Side chain replacements in a nanobody against an anti-sigma factor antagonist

The starting design was a 125-residue nanobody (VHH), modelled with its CDR3 loop lying across a largely helical patch of an anti-sigma factor antagonist from Thermodesulfobacteriota. All structures and binding outcomes here came from computational prediction, and none were measured.

Target sequence: MDITCTLSNNRALVGLSGRMDAVTAPAFEQHCESLITQGTTAVIADMSGLEYISSAGLRSILSSAKKLRTAGGNLSFCGMTGMVDEVFRVSGFFKMFRVFATKDEALAE

Starting nanobody: QVQLQESGGGLVQAGGSLRLSCAASGRTFRIEVMGWFRQAPGKEREFVATIRWSSGSPYYTDSVKGRFTISRDNAKNTVYLQMNSLKPDDTAVYYCAALDFPYIGLLIAELMDYWGQGTQVTVSS

Computed backbone of the complex, before any changes:
């Protein structure tokens, strides 16, 4: 799983590509922890490059969201498609989190 | 850090009622959602009902809507599941569960933070 990051207006746009599973999900958690340490607590995850997410990936997202919320921030999402969109729907994550169709819509908030 | 203890399970005839209780102890201020899952023999643990701790808003799986009612007593850190019009298909071990995240809706077992040990419910025909 590849991670990109762009900082703008005290927010991080984190691009995810590939697969989020038990092997790769810790990298996302570590990236969010680093952002918190640097003082950035509003995170938008761009999911447009993510092709697969496992139950371990879902737990890592929820864990990261909890840490961001405790730090006074939040975790939101954009660009969800395919299998990942279906998994978010059945897991209840669409009700847990703000999800935008595009990164431009997420950044406009 | 949070301990959950179920009670109220037992044997009942079809059409009967039972009331399950789950008392929370420890760091109960962490609890945002409490609820119930169940596991029948040879099946996966499945969602039954949850309640949002702060608002009392409930959510039910379709197969129990209109028959089961979840409620809470904030002073006792306890949730209840009133089960009416019980069917043999309701036979399962019922597990109390809690989530440290503000949410109401369908949940999968893999996301829950705390679990009880379970209480058996058996519905005879």

Residues are numbered sequentially along each chain, without an antibody numbering scheme. In CDR3, Phe101 rested on the target's Leu62, Ala65, Lys66, Met96 and Phe97, and Leu111 on its Leu58, Arg59, Leu62 and Phe93. The binder's Pro102, Tyr103, Ile108 and Glu110 made further contacts. Salt bridges joined binder Asp113 to target Lys66, and Glu32 in CDR1 to target Arg69. Each mutant was made from the best design so far, called the baseline, and compared with it.

With p.Tyr103Glu, the binder was predicted to fall far short of the baseline. Its Tyr103 had lain against the target's Gly92, Lys95 and Met96, and the mutant could not be placed reliably. Glutamate might seem a natural partner for Lys95, but swapping a broad ring for a charge probably cost too much nonpolar contact.

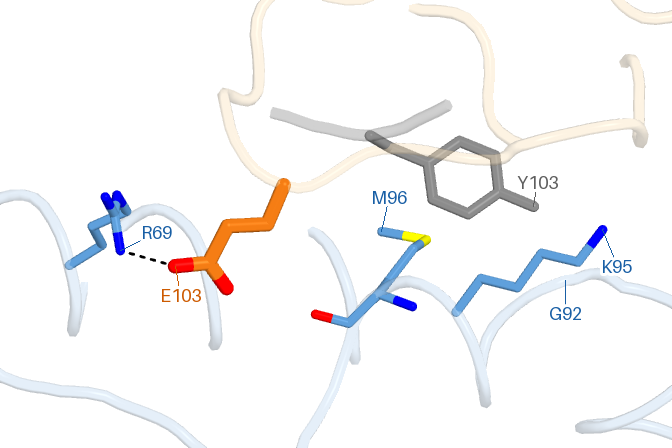
Close-up of p.Tyr103Glu, with the old side chain gray, the new one orange, and target Arg69, Gly92, Lys95 and Met96 blue. Each close-up shows one of several predicted models, with close polar atoms joined by dashes; the text counts only contacts that most of the models share.

The replacement p.Leu107Ile stabilized the modelled complex. Leucine at this CDR3 position had only grazed the target's Met96, whereas isoleucine settled against it. The two are equally large and similarly hydrophobic, so branching closer to the backbone presumably brought the side chain into better reach of the methionine. This became the baseline.

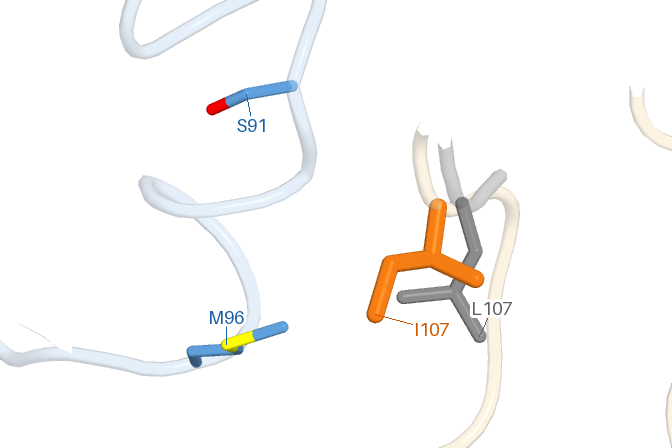
The p.Leu107Ile replacement beside target Ser91 and Met96.

The p.Phe101Trp + p.Tyr103Ile mutant was predicted to bind more strongly than the baseline. The binder's Trp101 kept the phenylalanine's partners and also reached target Arg69, as might be expected of a larger ring. Ile103 covered target Gly92, Lys95 and Met96, though it gave up a hydrogen bond that the tyrosine made to the Gly92 backbone in the baseline. Nearby, binder Pro102 lost contact with Arg69, while binder Asp100 gained a salt bridge and a backbone hydrogen bond to that arginine. Neither replacement can be credited alone, and both were carried forward.

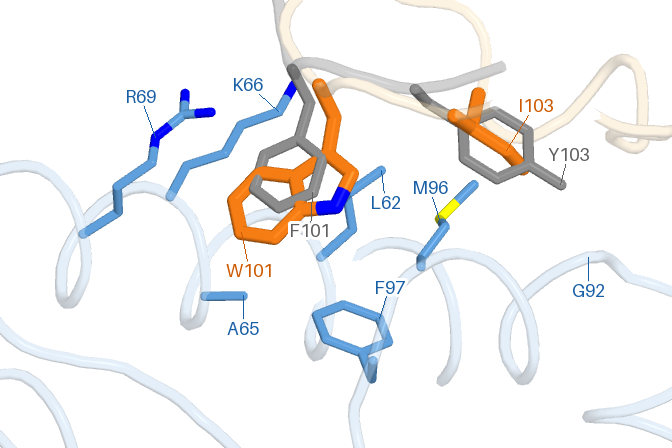
Both p.Phe101Trp and p.Tyr103Ile, with target Leu62, Ala65, Lys66, Arg69, Gly92, Met96 and Phe97.

The p.Leu111Phe mutant probably bound much less strongly, according to the prediction. The binder's leucine had nestled among target Leu58, Arg59, Leu62 and Phe93, and with phenylalanine no dependable binding arrangement emerged. Both side chains are hydrophobic, which suggests that this site lacked room for a rigid ring.

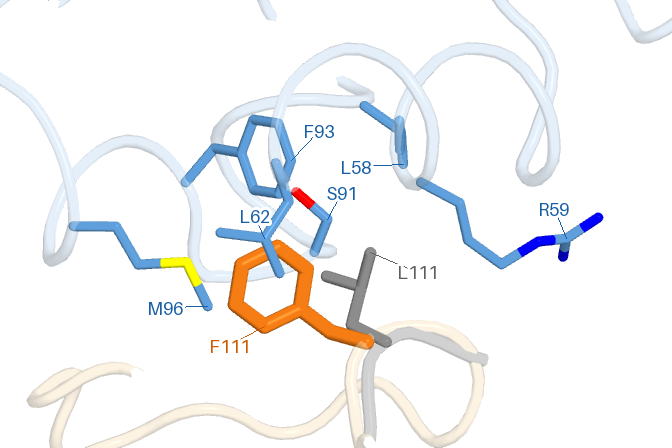
The p.Leu111Phe mutant laid onto the baseline pose, near target Leu58, Arg59, Leu62 and Phe93.

Predicted affinity after p.Leu99Gln + p.Ile107Gln stood far below the baseline's. Binder Leu99 had brushed target Leu62, Lys66 and Met96, and Ile107 had leaned on Met96. The mutant's position on the target was uncertain. Polar amides are plausibly poor company for leucine and methionine, but either replacement could have been responsible.

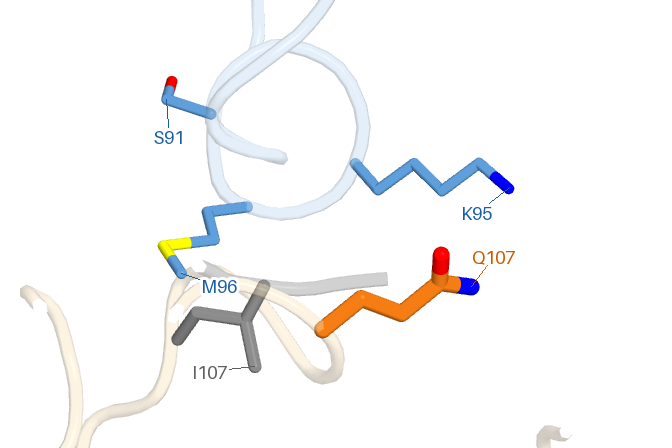
The p.Ile107Gln replacement laid onto the baseline pose, with target Ser91, Lys95 and Met96.

Carrying p.Asp113Trp, the binder greatly underperformed the baseline in modelled binding. Its aspartate had formed a salt bridge with target Lys66, and the mutant had no trustworthy placement. Tryptophan removes the negative charge and adds considerable bulk, so this mutant alone could not say which mattered.

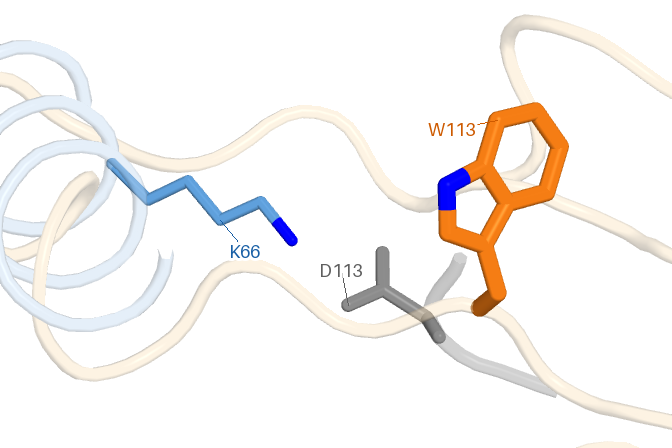
The p.Asp113Trp mutant laid onto the baseline pose, next to target Lys66.

With p.Asp113Ser, predicted performance was far poorer than the baseline's, and the docking was again unresolved. Serine is small and polar, so crowding is an unlikely explanation. What it shares with tryptophan is the missing charge, pointing to the salt bridge with target Lys66 as the important loss.

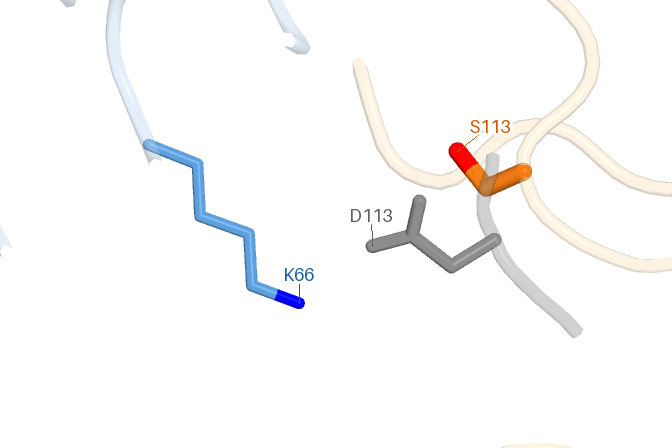
A close view of p.Asp113Ser and target Lys66.

Combining p.Leu106Ala + p.Asp113Trp strongly destabilized the computed complex, leaving no clear binding mode. Binder Leu106 had only skimmed target Val90, Ser91 and Gly92, while Asp113 had paired with target Lys66. Since the tryptophan had already caused a large drop by itself, little could be learned about the alanine.

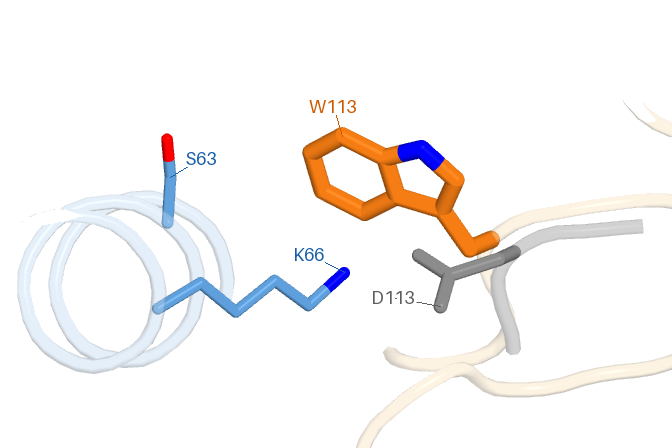
The p.Asp113Trp replacement from this pair, with target Ser63 and Lys66.

For p.Ile108Leu, binding was predicted to be much weaker than the baseline's. The binder's isoleucine had rested on target Ser91, and their backbones had shared a hydrogen bond. Leucine retains the same backbone groups, yet the mutant could not be positioned with confidence. The contacts do not explain so large an effect, though isoleucine's beta-branching may have helped hold the loop in shape.

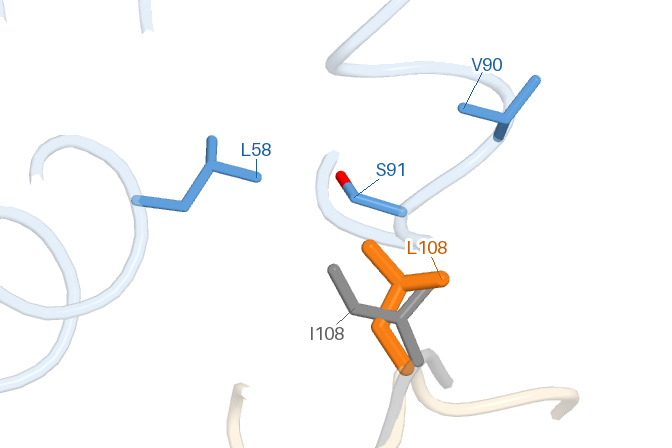
The p.Ile108Leu replacement with target Leu58, Val90 and Ser91.

The p.Leu99Ile mutant was expected to bind far less strongly, and its orientation on the target was doubtful. Binder Leu99 had made only glancing contact with target Leu62, Lys66 and Met96, which hardly accounts for the result. It may have supported CDR3 itself, in a way that depended on its exact shape.

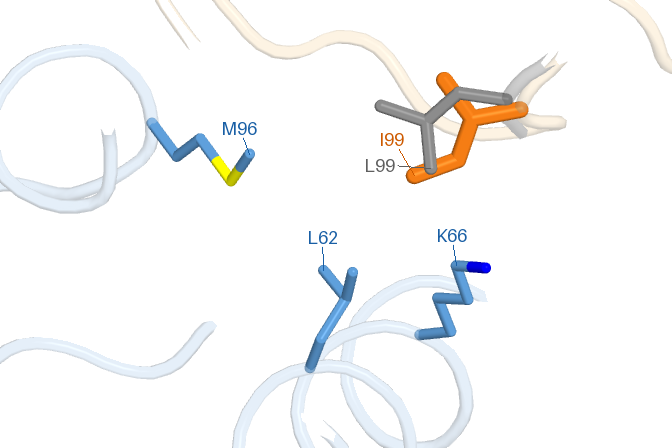
The p.Leu99Ile mutant laid onto the baseline pose, near target Leu62, Lys66 and Met96.

After p.Ile108Pro, computed affinity lay far beneath the baseline's, with no reliable fit to the target. Proline lacks a backbone NH and restricts the chain's angles, so it could have disturbed the backbone hydrogen bond with target Ser91. Like leucine, it also lacks the branching pattern of the binder's original isoleucine.

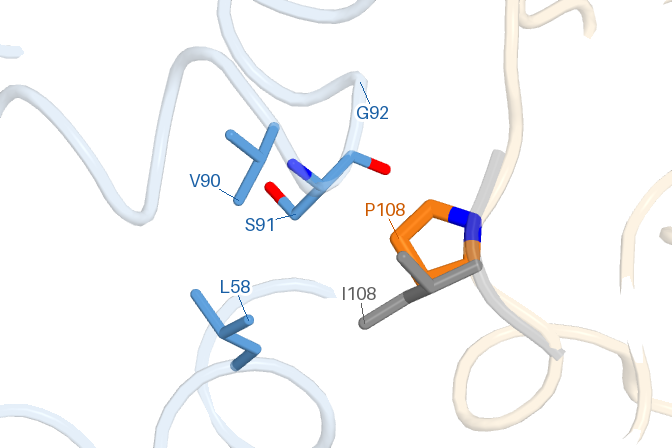
The p.Ile108Pro mutant laid onto the baseline pose, with target Leu58, Val90, Ser91 and Gly92.

A binder bearing p.Ile103Leu + p.Leu111Phe trailed the baseline badly in predicted binding. Its Ile103 had covered target Gly92, Lys95 and Met96, and its Leu111 had occupied the site around target Leu58 and Phe93. No convincing complex was obtained. The phenylalanine had been enough to do that alone, so leucine at 103 remained an open question.

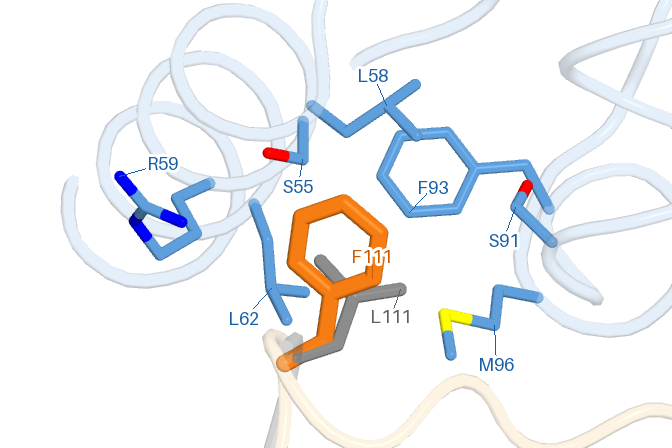
The p.Leu111Phe replacement laid onto the baseline pose, among target Leu58, Arg59, Leu62, Ser91 and Phe93.

With p.Leu106Thr + p.Leu111Arg, the binder was predicted to do much worse than the baseline and had no well-defined seat. Threonine altered a light contact with the target's Val90 to Gly92 stretch. Arginine put a long, positive side chain where leucine had met hydrophobic target residues and the like-charged Arg59. That makes it the likelier culprit, although it was not isolated.

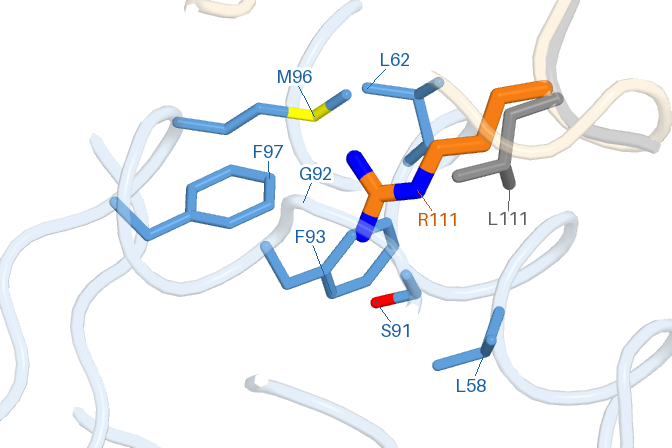
The p.Leu111Arg replacement laid onto the baseline pose, with target Leu58, Leu62, Phe93 and Met96.

The replacement p.Ile108Gly made the modelled complex far less stable and its geometry uncertain. Glycine removes the side chain that lay on target Ser91 and loosens the backbone that bonded to it. Together with the leucine and proline results, this suggested that binder position 108 needed isoleucine's particular shape.

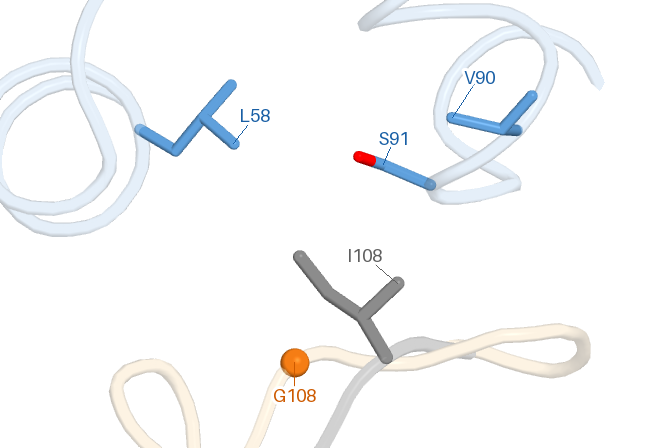
A close view of p.Ile108Gly with target Leu58, Val90 and Ser91.

The p.Leu106Val + p.Leu111Arg mutant was computed to bind much more weakly than the baseline, without a credible docking arrangement. Valine kept binder position 106 hydrophobic, but the result matched the threonine pairing. Suspicion again fell on the shared arginine, in place of the leucine beside target Leu58 and Arg59, though a contribution from position 106 could not be excluded.

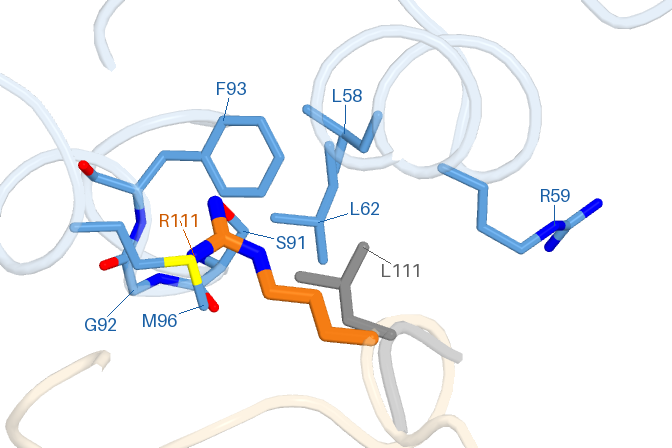
The p.Leu111Arg replacement from this pair laid onto the baseline pose, near target Leu58, Arg59, Leu62 and Phe93.

The p.Leu106Ser mutant probably bound far more strongly, going by the model. The binder's leucine had grazed target Val90, Ser91 and Gly92, and serine touched only the latter two, still lightly. Meanwhile, binder Ile108 gained contact with Val90. A small polar residue may have let the loop settle closer while shedding a poorly buried hydrophobic side chain. Alanine, threonine and valine had appeared here only alongside other replacements, so they do not contradict this reading. The serine joined the baseline.

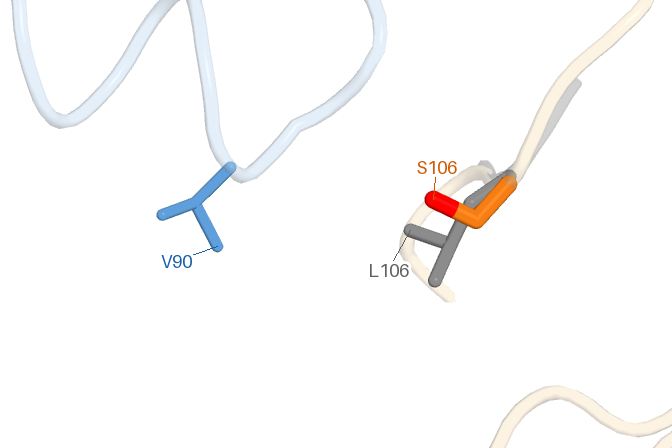
The p.Leu106Ser replacement beside target Val90.

Following p.Ile103His + p.Asp113Gln, predicted affinity was far below the baseline's, and the binder could not be located reliably on the target. Histidine brought a polar ring to the contact with target Gly92, Lys95 and Met96, while neutral glutamine could not keep the salt bridge to target Lys66. Earlier results at 113 suggest the lost charge would suffice, but the two effects were not separated.

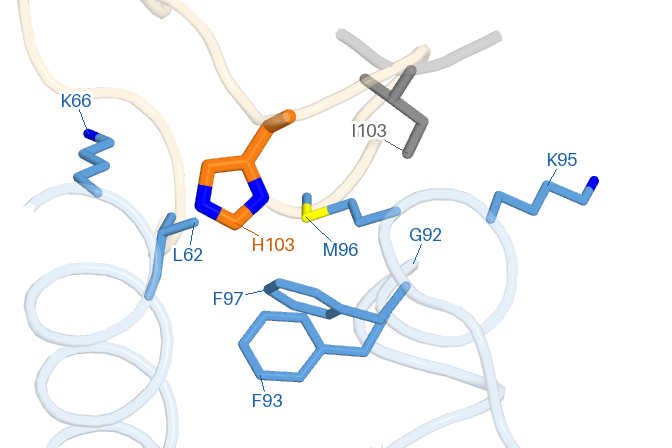
The p.Ile103His replacement laid onto the baseline pose, with target Gly92, Phe93, Lys95 and Met96.

With p.Asp100Ser in place, the binder fell well behind the baseline in predicted binding, a large drop that left its placement unsettled. Its Asp100 had held target Arg69 through a salt bridge and a backbone hydrogen bond. Serine could in principle retain the backbone interaction, so the missing negative charge is the more likely cause.

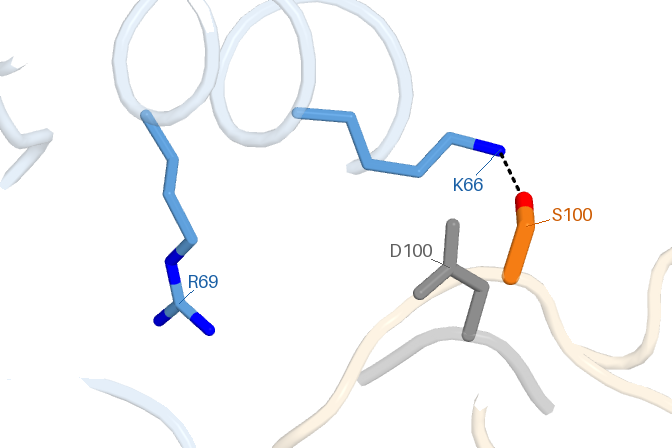
A close view of p.Asp100Ser with target Lys66 and Arg69.

The best design overall carried p.Phe101Trp + p.Tyr103Ile + p.Leu106Ser + p.Leu107Ile. It was predicted to bind far better than the start, with a confidently modelled interface in which Trp101 also hydrogen-bonded to the backbone of target Met96.

Final nanobody: QVQLQESGGGLVQAGGSLRLSCAASGRTFRIEVMGWFRQAPGKEREFVATIRWSSGSPYYTDSVKGRFTISRDNAKNTVYLQMNSLKPDDTAVYYCAALDWPIIGSIIAELMDYWGQGTQVTVSS

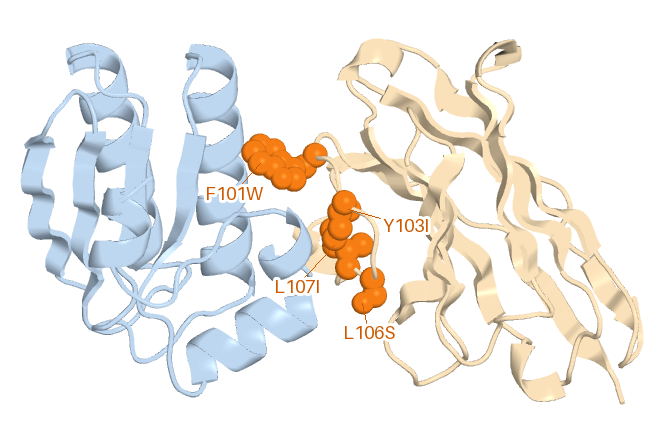
The whole final complex, with the target pale blue, the binder pale orange and side chains differing from the start as orange spheres.

For this target, the predictions favored closely fitted hydrophobic side chains in CDR3, supported by acidic ones. On the binder, that meant a large aromatic at 101 spanning target Leu62 to Arg69 and Met96, isoleucines at 103 and 107 against Met96, and leucine at 111 among target Leu58, Leu62 and Phe93. Isoleucine was preferred at 108, against target Val90 and Ser91, with leucine retained at 99 and a small serine at 106. Aspartates at 100 and 113 met the positive charges of target Arg69 and Lys66.

The predictions argued against neutralizing either aspartate, putting glutamate at 103, or placing a ring, and probably a positive charge, at 111. Even exchanges between leucine and isoleucine needed care, since one helped modelled binding at 107 while those at 99 and 108 severely harmed it.